The binder, a nanobody, covered a surface of helices, strands and connecting loops on the sodium/calcium exchanger regulatory protein 1-like from Branchiostoma. That surface mixed aliphatic and aromatic side chains with polar and charged ones. All structures and effects described here were computed from models of the interface, not measured.

Target sequence: MAGNNIAGKWKLHHNEGFEEFLEEMGAPYLARKAVGKSHPTQEIVINGDHVTIKFISMLMTREINFTIGQEFETEWSGQKNKAMARWEDGKLVMTETGARGKSTTSRYVDEDGMLQMVITSPKGLVCKRVFKKK

Starting nanobody sequence: QVQLVESGGGLVQAGGSLRLSCAASGFTVSNVAMYWYRQAPGKEREWVAAISGSGGSTRYADSVKGRFTISRDNAKNTVYLQMNSLKPEDTAVYYCNVYDANGFSRPDAYWGQGTQVTVSA

Modelled complex:
Amino acid sequence: MAGNNIAGKWKLHHNEGFEEFLEEMGAPYLARKAVGKSHPTQEIVINGDHVTIKFISMLMTREINFTIGQEFETEWSGQKNKAMARWEDGKLVMTETGARGKSTTSRYVDEDGMLQMVITSPKGLVCKRVFKKK
Amino acid sequence: QVQLVESGGGLVQAGGSLRLSCAASGFTVSNVAMYWYRQAPGKEREWVAAISGSGGSTRYADSVKGRFTISRDNAKNTVYLQMNSLKPEDTAVYYCNVYDANGFSRPDAYWGQGTQVTVSA
């Protein structure tokens, strides 16, 4: 895929609507309030159809590995989800389905060179996490 | 490798006291909000107490307010729950918990294995 410009090392710049998303997903008040003080790093490596996404925070480093078009499993808070990712209109779109329903995360680089991570929750809430190239 | 290990549970008479400990490894307790939950037989897990990352704010469920105190010892990387004036309805497995709100598609919660508290009449 030509122009896979989401690859690289990215640092969280800001969130839009993320506290509301965390509330829907069951995070408690103090965890939601702490989000604004955190600027994790996202590292994306693309090798053909194989994608690795690594999250680096003060708490831990987490990694997911998948192949475009092939179902894989994720696990969050002890809950297993079925996931799949595809390229759609130049965006990497991942769908995860678990106990709370289906969520969709799209990743793309905008015209300002910022990585947009747009999440649609099971209830239809849309939030954004915006990352700057490191 | 976030790890939480609870201890200090046991059998105690109503009106008595217990102090629970949650030893943390893989992260620094002073940097994050920490929580205590409990689960009585046949019931859903319920929140009990929380302490903010700077050791400032504490919050409590109404059922324990005035009787329980959450605190932190940064040198030992440990969070405590002091439980006074215990009642039979406080009987439960008590869990320590931390949330990583930086999960990309959802928050990620880490739990200890729990410590049993039994309060007898």

Residues were numbered sequentially along each chain, not by an antibody scheme. Every mutation was made in the binder, and each step was built on and compared with the baseline, the best design up to that point. Binder positions 27 to 35 lay in the CDR1 loop, 59 in CDR2, and 98 to 110 in CDR3.

## Step 1

Arg106Glu + Ala109Ser was predicted to bind more tightly and became the baseline. Like the arginine, Glu106 lay against target Met25 and Trp76, but its hydrogen bond went to target Asn81 instead of Ser103. Ser109 kept the backbone hydrogen bond to target Ser77, and binder Asp100 gained a bond to target Ser57. The new polar pairings may have outweighed the unfavorable approach of Glu106 to the like-charged target Glu96.

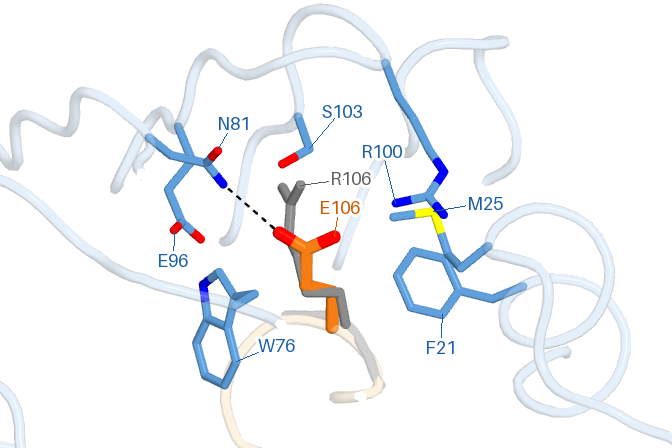
Arg106Glu near target Met25, Trp76, Asn81 and Glu96, with the old side chain gray, the new one orange and target residues blue. Dashes in these pictures mark polar contacts in a single prediction; the text counts only contacts that most of the models share.

## Step 2

Asn31His + Gly103Leu + Ser109Arg gave a poorer predicted binder. His31 still touched target Met58, and Arg109 retained the backbone bond to target Ser77. Position 103 changed most: the glycine backbone had hydrogen-bonded to target Arg129, whereas leucine lay against target Phe55, Met60, Arg62 and Trp76. The added packing may not have repaid the lost bond.

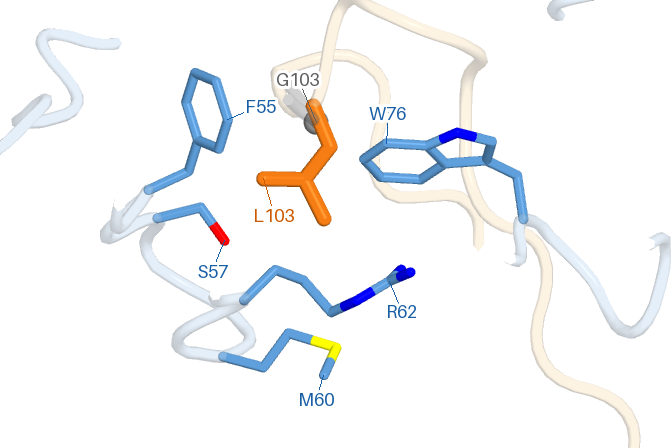
Gly103Leu with target Phe55, Met60, Arg62 and Trp76.

## Step 3

With Tyr35Leu + Phe104Ser + Tyr110Trp, predicted affinity fell. Leu35 kept target Pro28 but lost the tyrosine's contact with Leu30 and its bond to the Ala31 backbone. Phe104 had nestled among target Ile53, Phe55, Ile64, Trp76 and Arg107, of which serine reached only Trp76, adding a hydrogen bond. Trp110 held target Met60 but not Leu59. All three sites shed contacts, so none could be singled out.

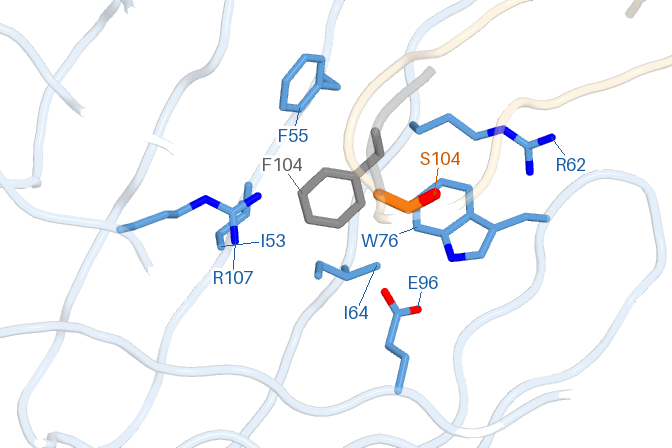
Phe104Ser with target Ile53, Phe55, Ile64, Trp76 and Arg107.

## Step 4

Tyr99Trp + Asp100Glu + Phe104Tyr was predicted to be roughly neutral, and the baseline stood. Trp99 added target Gly26 to the existing Ala27 and Pro28 contacts, while Glu100 reproduced the aspartate's bond to target Ser57. Tyr104 stayed against target Phe55, Ile64 and Trp76 and gained a backbone bond to Arg129, but binder Ser105 lost its bond to target Glu96. These conservative exchanges appeared to balance out.

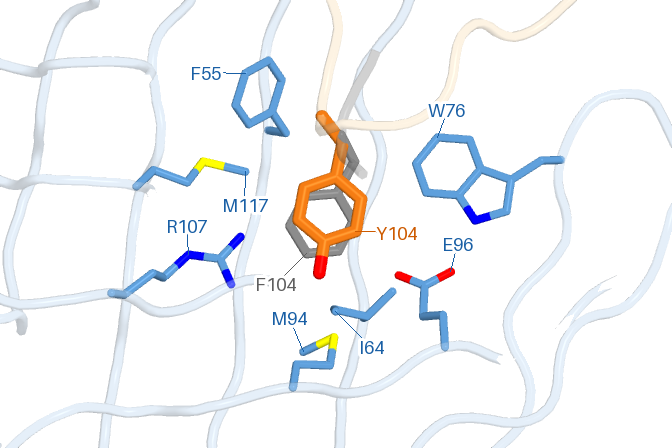
Phe104Tyr with target Phe55, Ile64, Trp76 and Met117.

## Step 5

Val98Ile + Pro107Gln + Ser109Ala was predicted to be strongly deleterious. No reliable pose emerged, so the new contacts were unknown. In the baseline, Val98 had touched target Leu59, and Pro107 had rested on target Leu22 and Met25. Replacing a rigid, nonpolar ring with flexible, polar glutamine was a plausible cause. Ala109, already present in the starting design, was a less likely one.

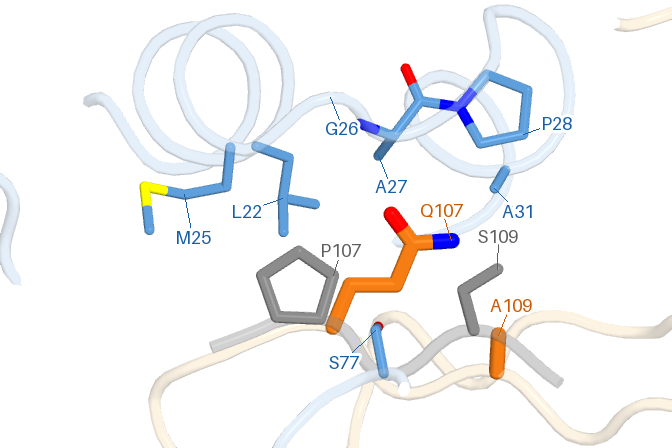
Pro107Gln and Ser109Ala with target Leu22, Met25 and Ser77.

## Step 6

Predicted affinity dropped sharply with Asn102Arg + Ser105Ala + Glu106Ala, and the model could not place the binder with confidence. The original residues had all made hydrogen bonds to the target: Asn102 to Ser38 and Arg129, Ser105 to Glu96, and Glu106 to Asn81. The alanines could not form such side-chain bonds, and Arg102 might have been repelled by target Arg129, though both explanations remained conjecture.

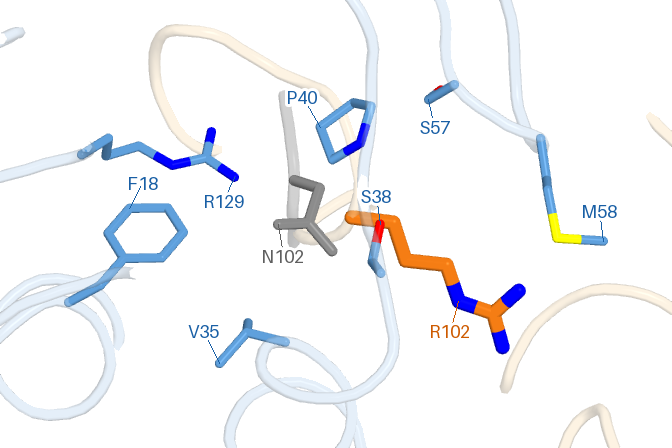
Asn102Arg with target Ser38, Pro40 and Arg129.

## Step 7

Asp100Ser + Ser105Phe + Ser109Leu was expected to hurt considerably, and its binding geometry was left uncertain. Asp100 had bonded to target Ser57 and touched Leu59, while Ser109 had held target Ser77 through its backbone. Phenylalanine put a large ring where the small Ser105 had bonded to target Glu96, possibly crowding that site.

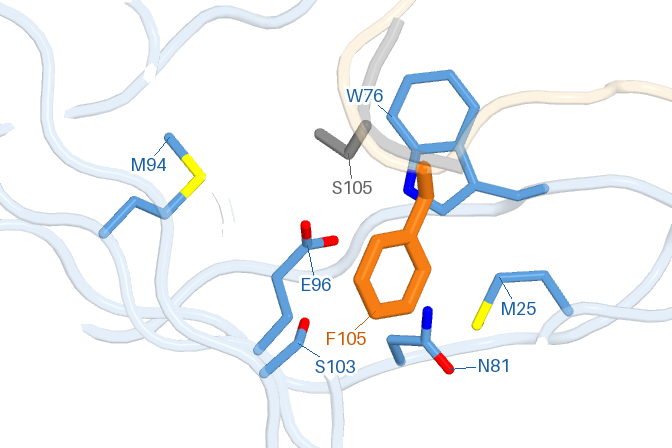
Ser105Phe with target Trp76, Met94 and Glu96.

## Step 8

Tyr99Phe + Gly103Val + Phe104Gly raised predicted affinity and became the baseline. Phe99, lacking the hydroxyl, added target Leu22 and Ala31 to its nonpolar contacts with Ala27 and Pro28. Gly104 gave up the ring's packing and only grazed the target. Val103, in place of glycine's backbone bond to target Arg129, settled against target Pro40, Gln42, Phe55 and Phe131.

Removing the neighboring ring may have let the loop present valine to this patch, although the mutations were not separated. Binder framework residues Tyr37 and Trp47 also came against target Pro28 and Leu30, respectively.

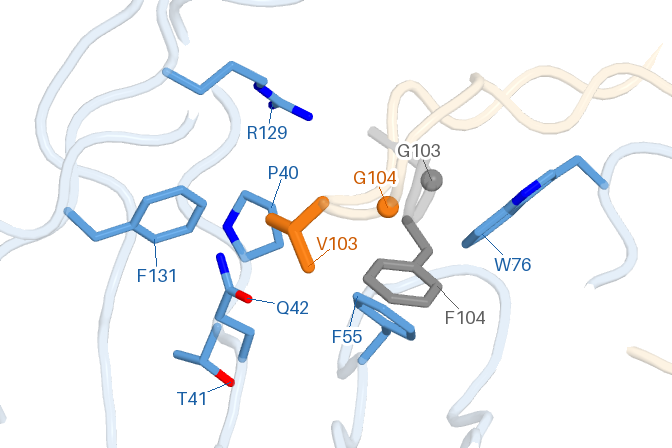
Phe104Gly and Gly103Val with target Pro40, Gln42, Phe55 and Phe131.

## Step 9

Phe99Met + Val103Trp was predicted to bind much more weakly. Met99 lost target Leu22. Trp103 left target Pro40, Gln42 and Phe131 for Met60, Thr61, Arg62 and Trp76, keeping only Phe55, and the binder's Tyr37 and Trp47 contacts disappeared. The indole lay much as leucine had in step 2, suggesting that bulky residues did not fit the site valine had used.

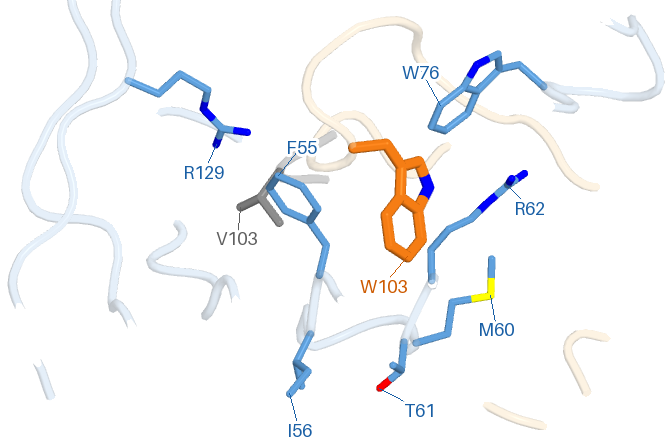
Val103Trp with target Phe55, Met60, Thr61, Arg62 and Trp76.

## Step 10

A far poorer predicted binder resulted from Tyr35Arg + Arg59Pro + Val103Leu. Without a trustworthy pose, only the former contacts could be read: Tyr35 on target Ala31, Arg59 brushing target Leu30, and Val103 in the patch around target Pro40. A new charge beside a nonpolar helix, a proline constraining the backbone, or the longer leucine could each have contributed.

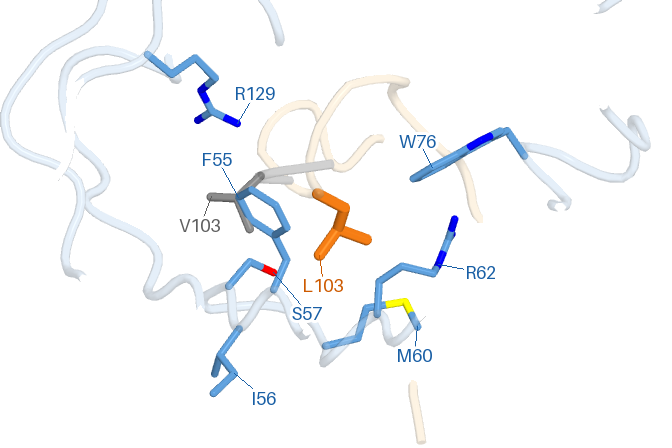
Val103Leu with target Phe55, Met60, Arg62 and Trp76.

## Step 11

For Val32Lys + Val103Gln, predicted affinity fell steeply. Lys32 kept target Leu59 but lost Met58, and Gln103 exchanged all of valine's contacts for target Trp76. The framework contacts were lost as well, although binder Tyr35 regained a bond to the backbone of target Ala31. Long polar side chains appeared to be poor substitutes for compact valines on these largely nonpolar surfaces.

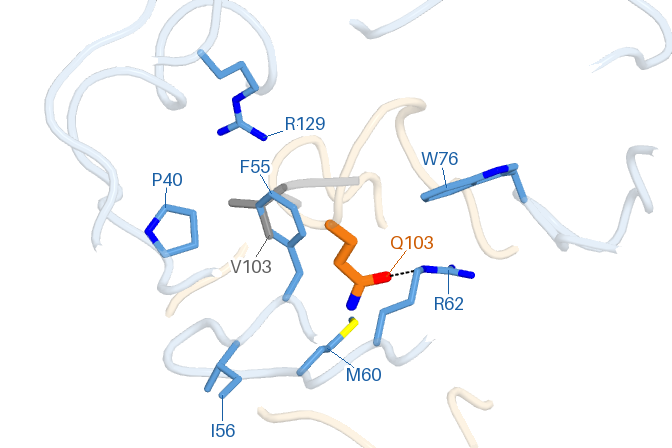
Val103Gln with target Pro40, Phe55 and Trp76.

## Step 12

Tyr35Val + Ser109Met was predicted to be highly deleterious. Val35 made no persistent contact where tyrosine had reached target Ala31, and Met109 preserved the backbone bond to target Ser77. Binder Ser105 lost a bond to target Thr105, while binder Tyr110 traded a bond to the target Gly78 backbone for one to Arg62. These modest changes did not fully explain the size of the effect.

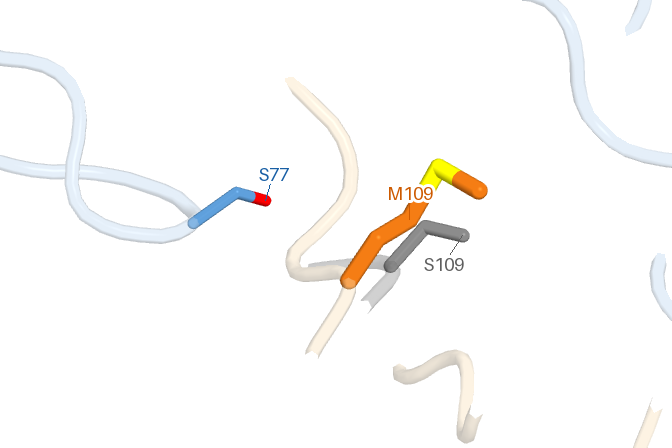
Ser109Met with target Ser77.

## Step 13

Phe27Ile + Val103Thr + Tyr110Arg was expected to hurt substantially. Ile27 still touched target Leu59. Despite matching valine in shape, Thr103 moved to target Met60 and Arg62, and binder Asn102 lost its backbone bond to target Arg129. Arg110 scarcely reached target Met60, whereas tyrosine had covered Leu59, Met60 and Ser77 and bonded to the Gly78 backbone. Both the displaced loop and the missing ring probably mattered.

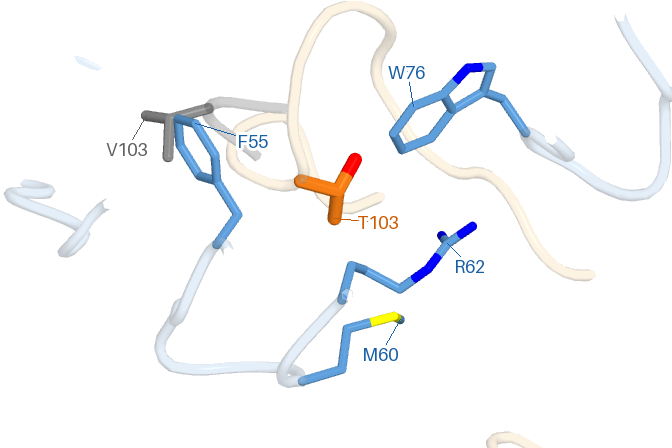
Val103Thr, with the old binder laid onto the new pose, near target Phe55, Met60, Arg62 and Trp76.

## Step 14

Much weaker binding was predicted for Phe27Trp + Phe99Trp + Tyr110Leu. The pose shifted and the framework contacts were lost. Trp27 remained on target Leu59, but Trp99 no longer reached target Leu22, and Leu110 only skimmed target Met60. Because leucine fell short just as arginine had, position 110 seemed to need more than a nonpolar side chain, perhaps tyrosine's flat ring and hydroxyl.

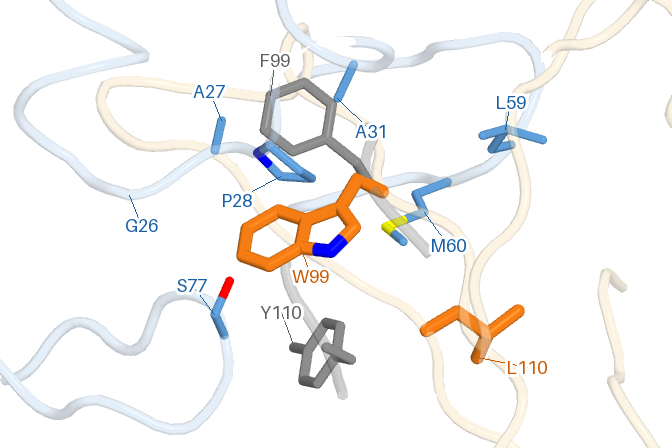
Phe99Trp and Tyr110Leu with target Ala27, Pro28, Ala31, Leu59 and Met60.

## Step 15

Phe27Val + Ser109Asp produced a markedly poorer predicted binder. Val27 stayed on target Leu59, and Asp109 supplemented the backbone bond to target Ser77 with another hydrogen bond. Elsewhere, binder Val32 lost target Met58, binder Asp100 lost its bond to the target Leu59 backbone, and binder Ala101 moved from target Phe18 to Leu22. Contacts at the mutated sites did not explain the decline, which may have reflected loop rearrangement.

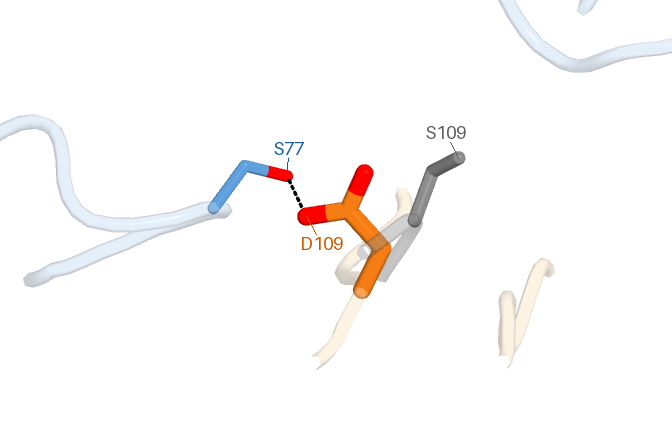
Ser109Asp with target Ser77.

## Step 16

Ala101Leu + Asn102Lys + Val103Ala was predicted to bind more weakly. Leu101 left target Phe18 for Ala34, Val35 and Ser38. Lys102 kept the backbone bond to target Arg129 and lay along Phe55 and Trp76. Ala103 remained by target Pro40, Gln42 and Phe131 and added Thr41, but lost Phe55. Binder Ser105 also lost its bond to target Glu96. Occupying the Pro40 patch was evidently not enough to offset the other changes.

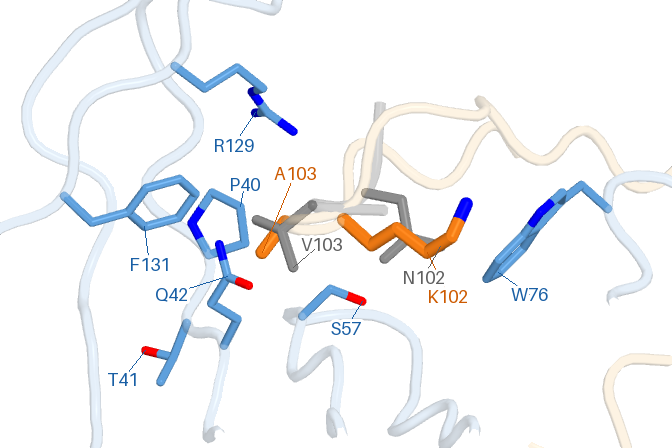
Val103Ala and Asn102Lys with target Pro40, Gln42, Trp76, Arg129 and Phe131.

## Step 17

Ala33Phe + Val103Ser + Ser105Pro was predicted to be beneficial and became the baseline. Position 33 made no lasting target contact before or after. Ser103 stayed against target Pro40 and Phe131, hydrogen-bonded to the Thr41 backbone, and used its own backbone to bond to Gln42. Pro105 gave up serine's bonds to target Glu96 and Thr105 but packed among Phe55, Trp76, Thr105 and Ile119.

The backbones of binder Ala101 and Gly104 also gained bonds to target Arg129. Proline may have stiffened the loop in a shape suited to this network, although no mutation was tested alone.

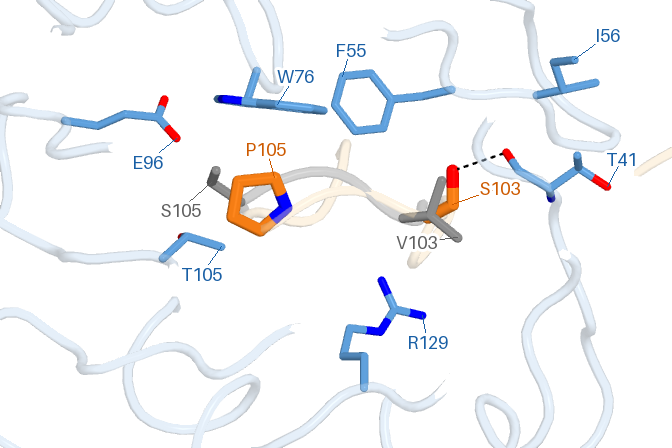
Val103Ser and Ser105Pro with target Thr41, Phe55, Trp76, Thr105 and Arg129.

## Step 18

Gly104Ala + Ser109Leu + Tyr110Asn lowered predicted affinity greatly, and no dependable pose was obtained. The backbones of Gly104 and Ser109 had bonded to target Arg129 and Ser77, respectively, and Tyr110 had lain on target Met60 and Ser77. A methyl group at 104 might have disturbed the turn, and asparagine could hardly have matched the ring's packing, but the cause remained unresolved.

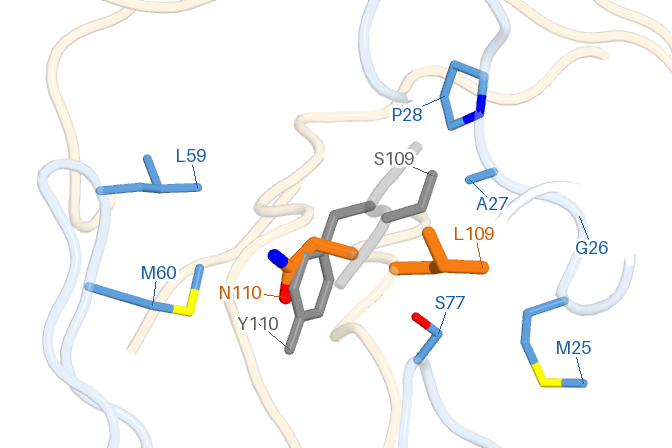
Tyr110Asn and Ser109Leu with target Leu59, Met60 and Ser77.

## Final design

The step 17 design was the best overall. It had a confidently modelled interface and was predicted to bind far more tightly than the start, from which it differed by Ala33Phe + Tyr99Phe + Gly103Ser + Phe104Gly + Ser105Pro + Arg106Glu + Ala109Ser.

Final nanobody sequence: QVQLVESGGGLVQAGGSLRLSCAASGFTVSNVFMYWYRQAPGKEREWVAAISGSGGSTRYADSVKGRFTISRDNAKNTVYLQMNSLKPEDTAVYYCNVFDANSGPEPDSYWGQGTQVTVSA

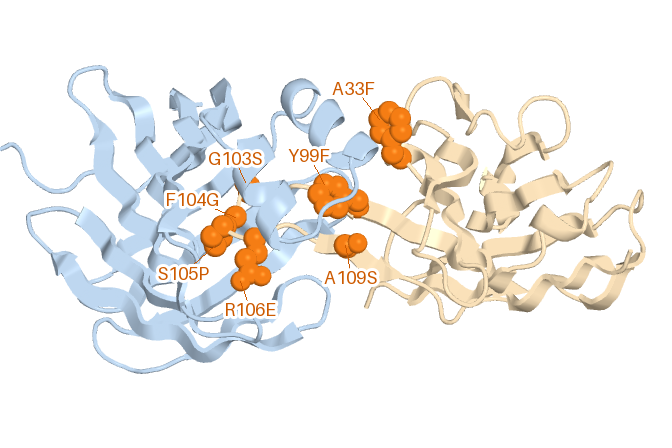
The whole final complex, with the target pale blue, the binder pale orange and the side chains that differed from the start as orange spheres.

The predictions favored an interface carried by CDR3, with compact residues at its center. The backbones of binder Ala101, Asn102 and Gly104 bonded to target Arg129, a small hydroxyl side chain at 103 engaged target Thr41, and proline at 105 fitted between target Phe55, Trp76 and Ile119. Binder Glu106 bonded to target Asn81, the never-mutated Asp108 formed a salt bridge with target Arg62, and the backbone of 107 to 109 held target Ser77.

Around this center, the models favored nonpolar packing. Binder Phe99 and Pro107 covered the region of target Leu22, with framework Tyr37 and Trp47 on target Pro28 and Leu30. Binder Phe27, Val32 and Tyr110 covered the target loop from Met58 to Met60, beside the bond from binder Asp100 to target Ser57.

The predictions disfavored long or bulky residues at 103, and even threonine there when it turned toward target Met60 and Arg62. Designs that replaced Phe27, Tyr35 or Tyr110, or put anything larger than serine at 109, were also consistently poorer predicted binders. Because every step combined mutations, these preferences remained inferences about individual positions.